The surface that the binder covered on its target, a Cro/Cl family transcriptional regulator, was built mostly from helices, with neighbouring strands and loops completing the site. It offered a mixture of charged, polar and hydrophobic side chains.

Target sequence: MQRIHITAFAQKFGQREASVLLKITQGALSKAIRRGRDIYVTEQPDGSFTAEEVRSFPSQNPEKQQLSEPISA

The starting design, a minibinder of 93 residues: SNPLFAVDSPEEQEAFAIIDKYVAKSSIAAKKGDATEAVRIAKEFLEKNPDASLDTLEDFANVLKDEARKDPKRAAIYNAAISVVEDAIRARQ

This is the structural model for those sequences.
């Protein structure tokens, strides 16, 4: 079972067909690719496709906590 | 529905409906070998949709590129249309 990056998946099948296979809209697929999200697609034994998003570990900003800002006048 | 992906707005749905209409026309021109018509169709898209967002123009170009990929024998015809759209994208940046 091989994972393929969503950009490569869309290039292989075309954006319209890739969106049908993933059961999402073309807009959602286009936005995910445009935003550079690291989404990987796996073909399941039944022929369906699932997607997983990979995030860095540790996160580039794992401790980035913003203190509550004082109330502006 | 897939929780990884955002829900389309009505505006995005309409944009893709328009794109699909023009790509279908471009495909007909490409099958006839008519690059002049494919270019005219791309220009018509821009003229009839002057308020199209940059995202919409990029999506139109990408769907045309998908068609070129599926039909390599006609890729040059699709690329002529794609160049029109990409020139418009550059002009707006």
């Amino acid at each position: 079972m091989q994972r393929i990056h969503i950009t490569a998946f869309a290039q292989k099948f075309g954006q319209r067909e890739a969106s049908v296979l993933l059961k999402i809209t073309q807009g959602a697929l286009s936005k995910a690719i445009r935003r550079g999200r690291d989404i990987y697609v796996t073909e399941q034994p039944d022929g369906s496709f699932t997607a997983e998003e990979v995030r860095s570990f540790p996160s580039q900003n794992p401790e980035k906590q913003q203190l509550s800002e004082p109330i502006s006048a | 529905s897939n929780p990884l992906f955002a829900v389309d707005s009505p505006e995005e749905q309409e944009a893709f409906a328009i794109i699909d209409k023009y790509v279908a026309k471009s495909s007909i021109a490409a099958k006839k070998g008519d690059a002049t018509e494919a270019v005219r169709i791309a220009k018509e898209f821009l003229e009839k949709n002057p308020d199209a967002s940059l995202d919409t123009l990029e999506d139109f170009a990408n769907v045309l590129k998908d068609e070129a990929r599926k039909d390599p024998k006609r890729a040059a015809i699709y690329n002529a249309a794609i160049s029109v759209v990409e020139d418009a994208i550059r002009a707006r940046q």

All structures and outcomes here were predicted by a model rather than measured, so real binding may differ. The starting design could not be placed reliably on the target, and it served as the current lead when the trials began.

## Trial 1: position 12

The binder mutation p.Glu12Asp left the predicted likelihood of binding about the same. It shortened an acidic side chain in helix 1 while keeping its charge, and neither version had a dependable position on the target.

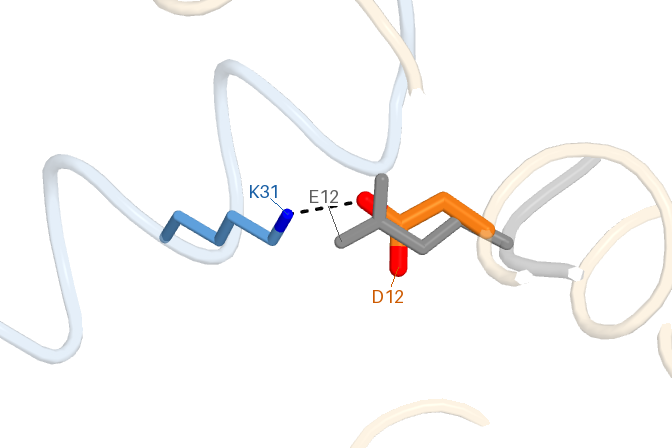
Close-up of p.Glu12Asp, with the old side chain in gray, the new one in orange and target Lys31 in blue. Dashes in these pictures mark polar contacts in a single prediction; the text goes by what most predictions agree on, which may be fewer bonds.

## Trial 2: position 63

With p.Val63Lys, the design was less likely to bind, by the model. A compact hydrophobic residue in helix 3 became long and positively charged, but there were no trustworthy contacts to explain the decline.

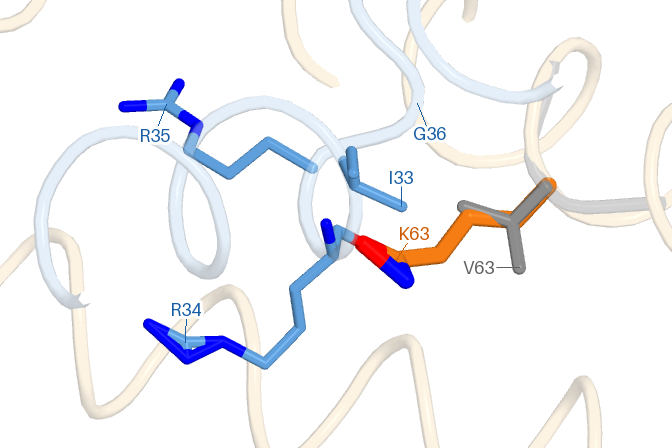
p.Val63Lys with target Ile33, Arg34, Arg35 and Gly36, the old binder overlaid on the new pose.

## Trial 3: positions 8 and 66

Together, p.Asp8Ser and p.Asp66Tyr lowered the predicted chance of binding. Each removed a negative charge, from a loop and helix 3 respectively. Placement remained uncertain, and their effects could not be separated.

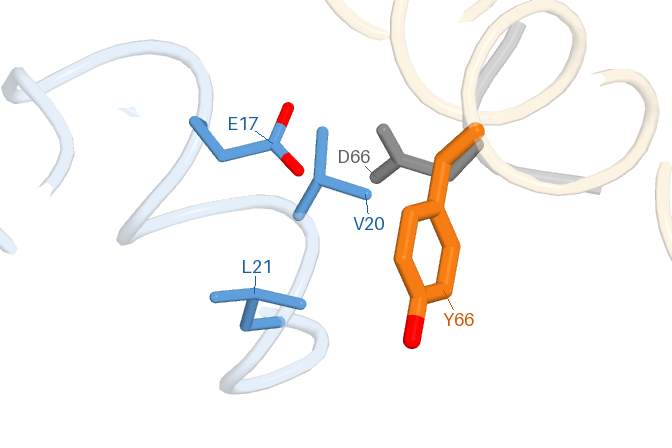
p.Asp66Tyr with target Glu17, Val20 and Leu21, the old binder overlaid on the new pose.

## Trial 4: position 12

After p.Glu12Gln, binding was about as likely as before, by the model. Exchanging the acid for a neutral amide of similar size left the binder's orientation unresolved.

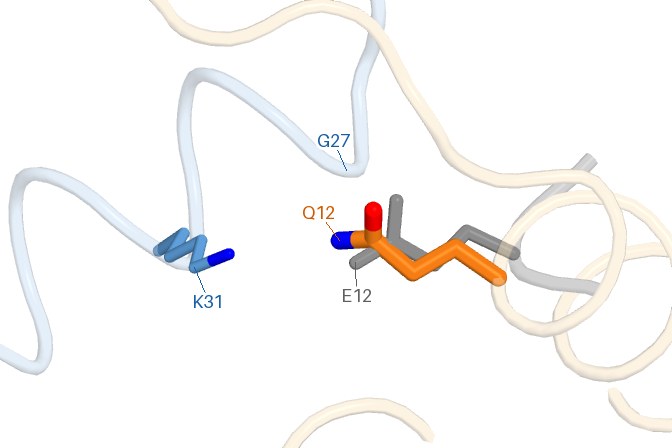
p.Glu12Gln with target Gly27 and Lys31.

## Trial 5: positions 2 and 16

The pair p.Asn2Met and p.Phe16Thr made binding less likely in the model. The N-terminal loop gained a hydrophobic side chain and helix 1 lost an aromatic ring, with no reliable interface to show which mattered.

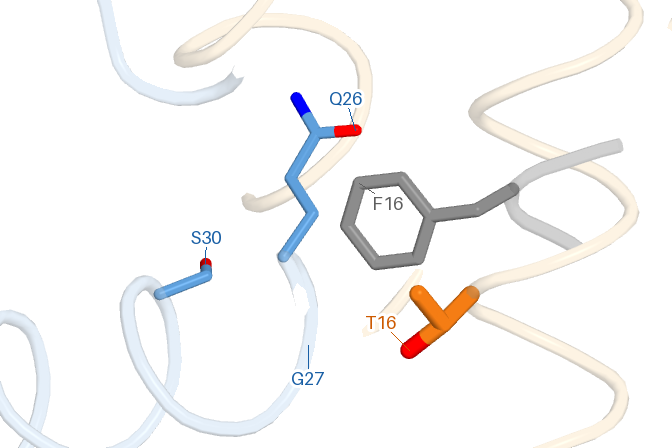
p.Phe16Thr with target Gln26, Gly27 and Ser30.

## Trial 6: positions 4 and 66

Combining p.Leu4Ile with p.Asp66Asn reduced the computed likelihood of binding. One moved the branch point of a loop side chain, and the other neutralized an acid in helix 3. The complex was too uncertain to suggest a cause.

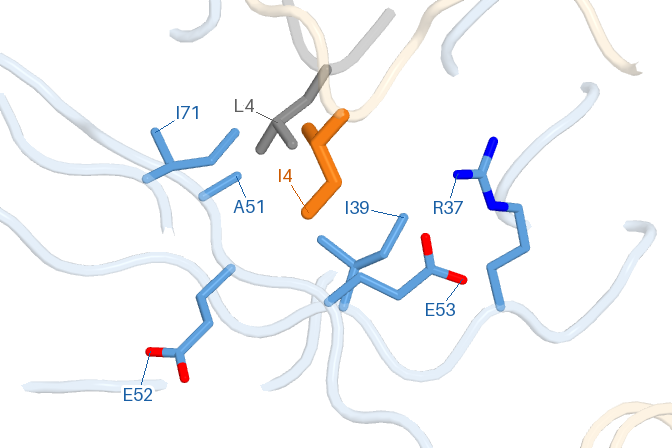
p.Leu4Ile with target residues including Arg37, Ala51, Glu52 and Glu53.

## Trial 7: positions 4 and 58

A variant carrying p.Leu4Tyr and p.Glu58Tyr was less likely to bind, by the model. Bulky rings replaced a loop leucine and a helix 3 acid, and no clear binding arrangement emerged.

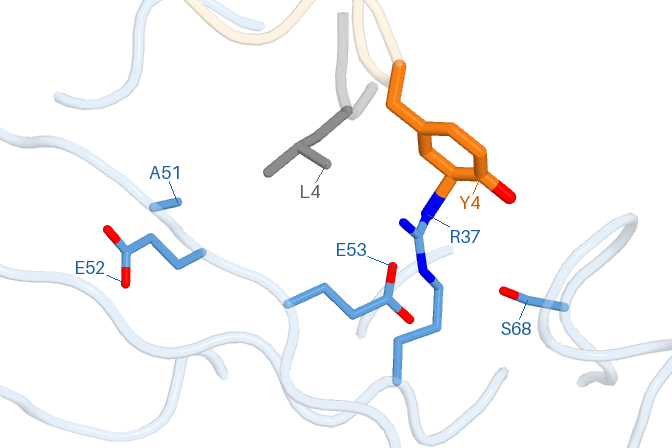
p.Leu4Tyr with target Arg37, Ala51, Glu52, Glu53 and Ser68.

## Trial 8: positions 23 and 55

The mutations p.Val23Asn and p.Asp55Asn made little difference to the prediction. Amides replaced a hydrophobic group in helix 1 and an acid in helix 3, without settling where the binder sat.

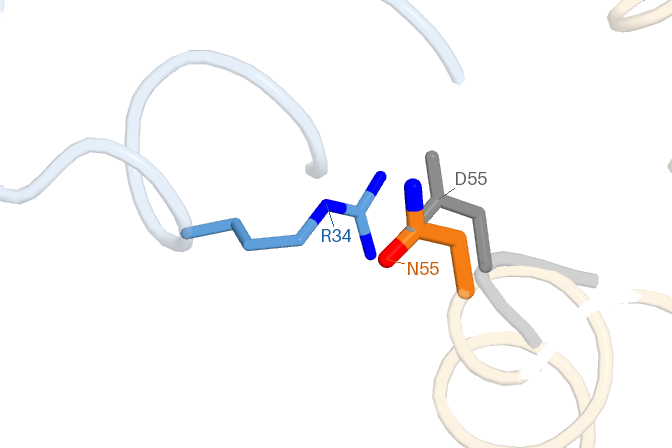
p.Asp55Asn with target Arg34.

## Trial 9: positions 12 and 66

With p.Glu12Trp and p.Asp66Thr, the modelled chance of binding fell. Helices 1 and 3 each lost an acid, to a large ring and a small branched side chain respectively. Contacts remained too doubtful to interpret.

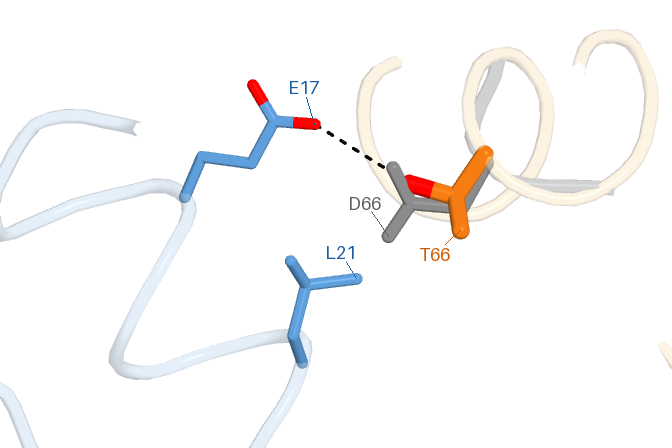
p.Asp66Thr with target Glu17 and Leu21, the old binder overlaid on the new pose.

## Trial 10: positions 12 and 20

Pairing p.Glu12Tyr with p.Asp20Thr left the design less likely to bind, by the model. Both exchanged helix 1 acids for neutral, hydroxyl-bearing residues, and the uncertain structure offered no explanation.

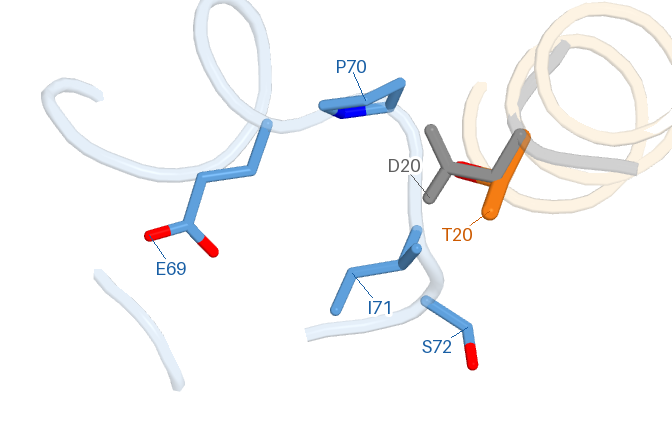
p.Asp20Thr with target Glu69, Pro70, Ile71 and Ser72, the old binder overlaid on the new pose.

## Trial 11: positions 5 and 58

The combination of p.Phe5Tyr and p.Glu58Leu made predicted binding less likely. It added a hydroxyl to a loop ring and turned a helix 3 acid hydrophobic, again without interpretable contacts. The starting design remained the current lead.

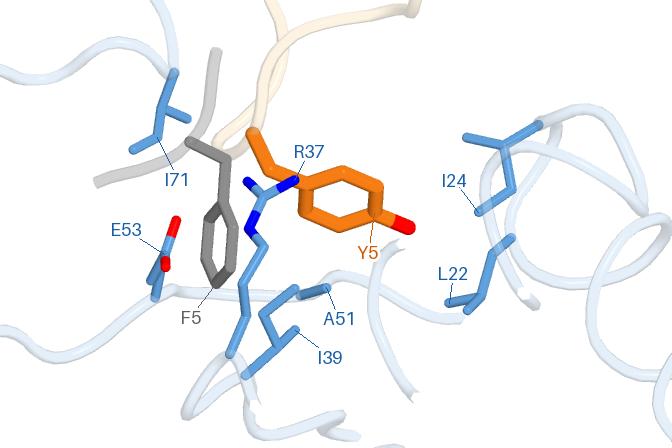
p.Phe5Tyr with target residues including Ile24, Ile39 and Ala51, the old binder overlaid on the new pose.

## Trial 12: positions 8 and 20

With p.Asp8Glu and p.Asp20Asn, the design was far more likely to bind, by the model. The binder now took up a well-defined position. Its loop residue Glu8 lay against target Thr25 and Gly27, hydrogen bonding to Thr25 and the Gly27 backbone. In helix 1, Asn20 formed a hydrogen bond with target Gln26.

Glutamate reaches farther than aspartate, and asparagine can donate hydrogen bonds as well as accept them. Either property might have helped, but the mutations arrived together, so neither could take sole credit. Both passed into the current lead.

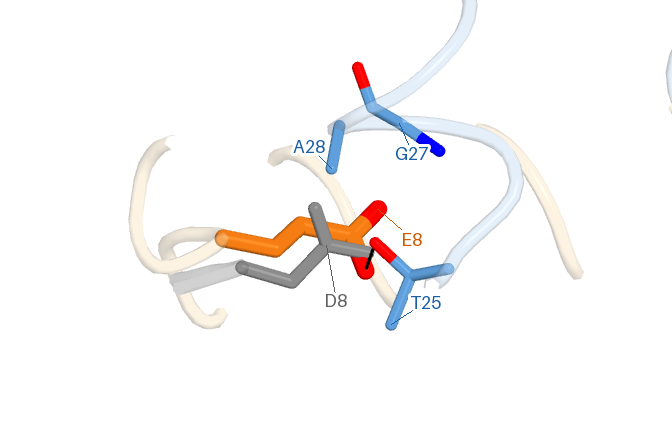
p.Asp8Glu with target Thr25, Gly27 and Ala28.

## Trial 13: position 24

The mutation p.Ala24Asp greatly improved the modelled interface. Ala24 in helix 1 had made no lasting contact, whereas Asp24 formed a salt bridge with target Arg16. Elsewhere, binder Val63 came to rest against that arginine, and binder Phe16 lost contact with target Ser30.

The likeliest explanation was charge pairing: a carboxylate could engage the positive end of the arginine as a methyl group could not. This variant became the current lead.

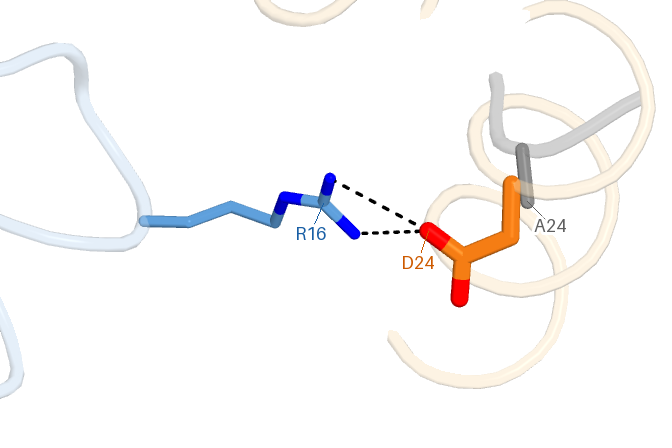
p.Ala24Asp with target Arg16.

## Trial 14: positions 8 and 63

With p.Glu8Asp and p.Val63Gln, the modelled interface improved. Restored to aspartate, binder residue 8 kept its hydrogen bond to target Thr25 and its packing against Thr25 and Gly27. Its hydrogen bond to the target backbone moved from Gly27 to Ala28, and it gained a salt bridge with Lys31.

In helix 3, Val63 had leaned on target Arg16, while Gln63 only grazed Gln15, Arg16 and Gln26. Binder Glu67 also lost its salt bridge to Arg16. The shorter acid may have fitted its site better, or glutamine may have suited the polar surroundings; the trial did not distinguish these. The current lead took both mutations.

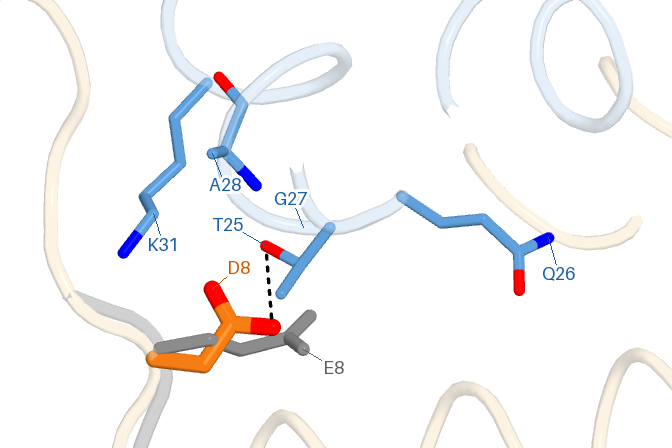
p.Glu8Asp with target Thr25, Gln26, Gly27, Ala28 and Lys31.

## Trial 15: position 20

After p.Asn20Tyr, the modelled interface deteriorated sharply. Like Asn20, the tyrosine touched target Arg16 and hydrogen bonded to Gln26, and it added packing against Gln26. Binder Gln63 gained a hydrogen bond to target Gln15, and binder Arg69 met target Gln11, but a backbone hydrogen bond between binder Asp55 and target Arg34 disappeared.

These contacts did not readily explain so large a decline, though the bulky ring may have shifted how the helices sat. The current lead kept Asn20.

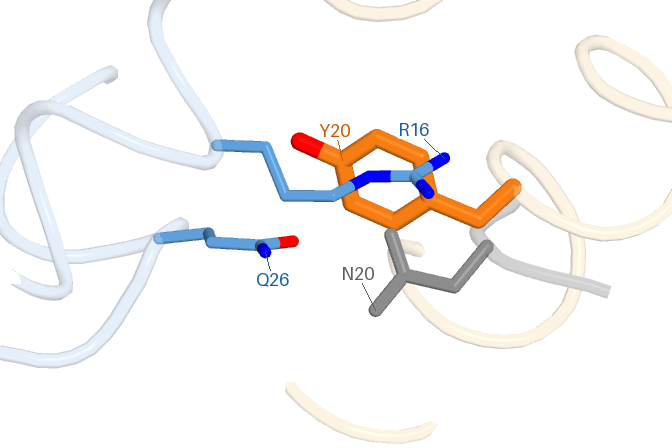
p.Asn20Tyr with target Arg16 and Gln26.

## Trial 16: position 2

With p.Asn2Tyr, the design was about equally likely to bind, by the model. Neither side chain at this loop position engaged the target consistently, which probably explained the indifference. Binder Leu4 picked up a contact with target Ile71, but the mutation was not kept.

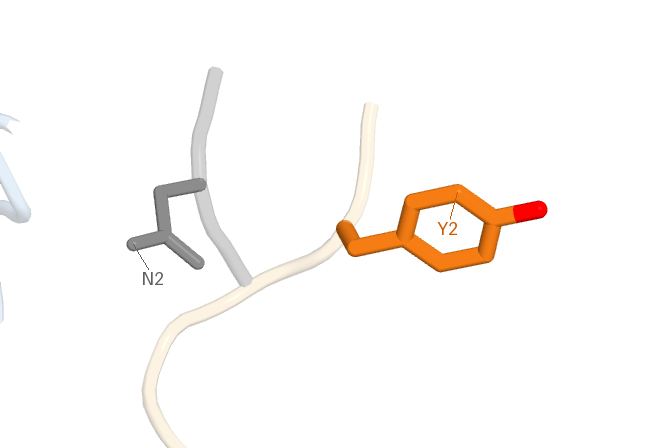
p.Asn2Tyr, the old binder overlaid on the new pose, with no target residue near enough to draw.

## Trial 17: position 8

The mutation p.Asp8Trp caused the modelled interface to deteriorate. Asp8 had hydrogen bonded to target Thr25 and the Ala28 backbone and paired with Lys31, whereas tryptophan merely brushed Thr25. Binder Phe5 also lost contact with target Ala51.

Small carboxylates suit the exposed backbone amides near the start of a helix, and a large neutral ring presumably could replace neither that fit nor the charge. Asp8 stayed.

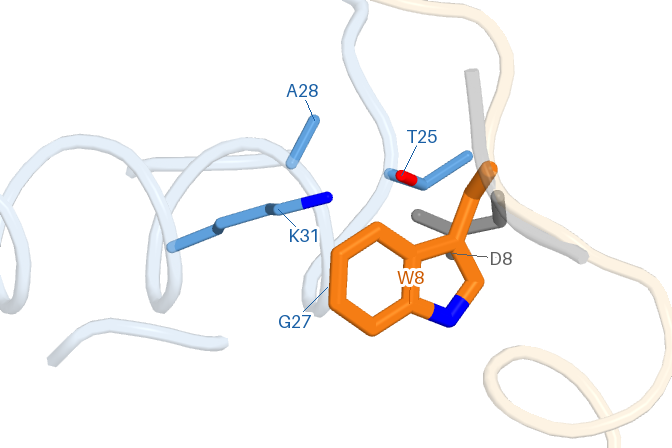
p.Asp8Trp with target Thr25, Gly27, Ala28 and Lys31.

## Trial 18: position 12

Introducing p.Glu12Gly made the design far less likely to bind, by the model. Glu12 had rested against target Lys31 and formed a salt bridge with it; with glycine, the binder could no longer be placed reliably. Losing that pairing was a plausible cause, and glycine's flexibility may also have destabilized helix 1. The current lead retained Glu12.

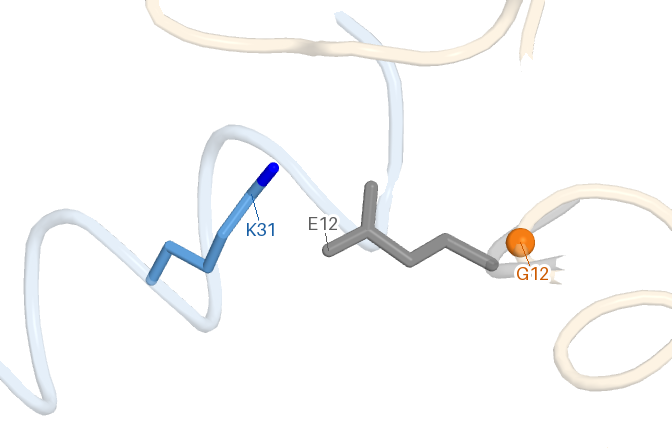
p.Glu12Gly with target Lys31, the variant overlaid on the earlier design's pose.

## Trial 19: position 58

After p.Glu58Ala, the predicted likelihood of binding held roughly steady. Glu58 in helix 3 had formed a salt bridge with target Arg34, while alanine made no persistent contact. The backbone hydrogen bond between binder Asp55 and Arg34 was lost too. Binder Asp55 and Asp59 also paired with that arginine in the current lead, so Glu58 may have been redundant. The mutation was not adopted.

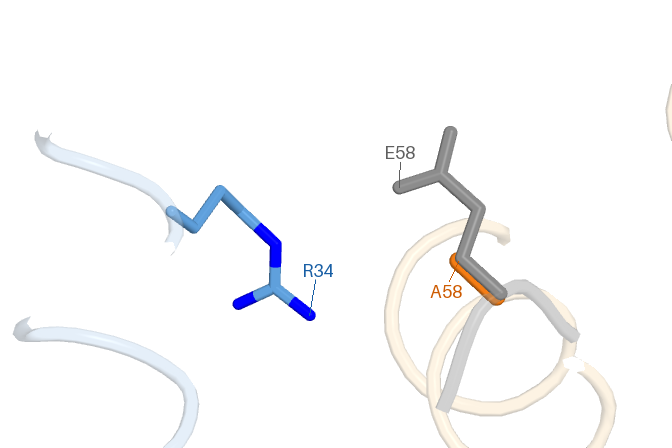
p.Glu58Ala with target Arg34.

## What the target favored

The best design overall came from trial 14. It differed from the start by p.Asp20Asn, p.Ala24Asp and p.Val63Gln, had a confidently predicted interface and was far more likely to bind, by the model.

Final sequence: SNPLFAVDSPEEQEAFAIINKYVDKSSIAAKKGDATEAVRIAKEFLEKNPDASLDTLEDFANQLKDEARKDPKRAAIYNAAISVVEDAIRARQ

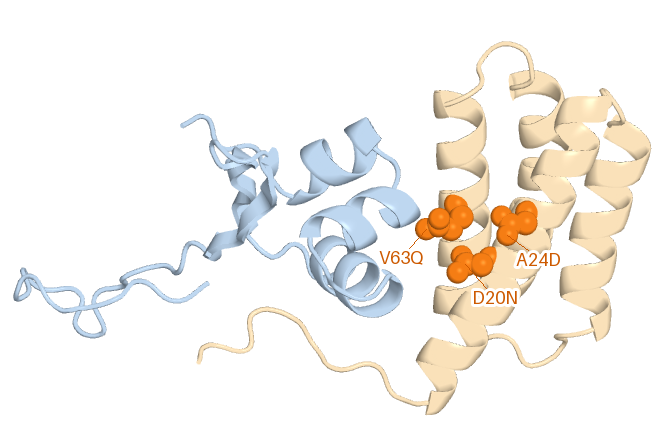
The whole final complex, with the target pale blue, the binder pale orange and side chains differing from the start as orange spheres.

The predictions favored binder acids facing the target's basic residues: Asp24 at Arg16, Asp8 and Glu12 at Lys31, and Asp55 and Asp59 at Arg34, where Glu58 appeared dispensable. They also favored a compact amide at binder position 20, hydrogen bonding to target Gln26.

Hydrophobic contact came largely from the binder's N-terminal loop. Phe5 nestled among target Ile6, Ile24, Ala28, Ala32, Ile39 and Ala51, while Leu4 lay along the strand from Ala51 to Glu53. Binder Phe16 covered target Gln26 and Gly27, and binder Asp66 hydrogen bonded to the backbone of target Gln15. These four binder positions were never varied alone, so their preferences remained inferences from the structure.

The predictions argued against bulky aromatics at binder positions 8 and 20, even where a ring added contacts, and against glycine at position 12. At these polar sites they favored modestly sized side chains with matching charge or hydrogen bonding.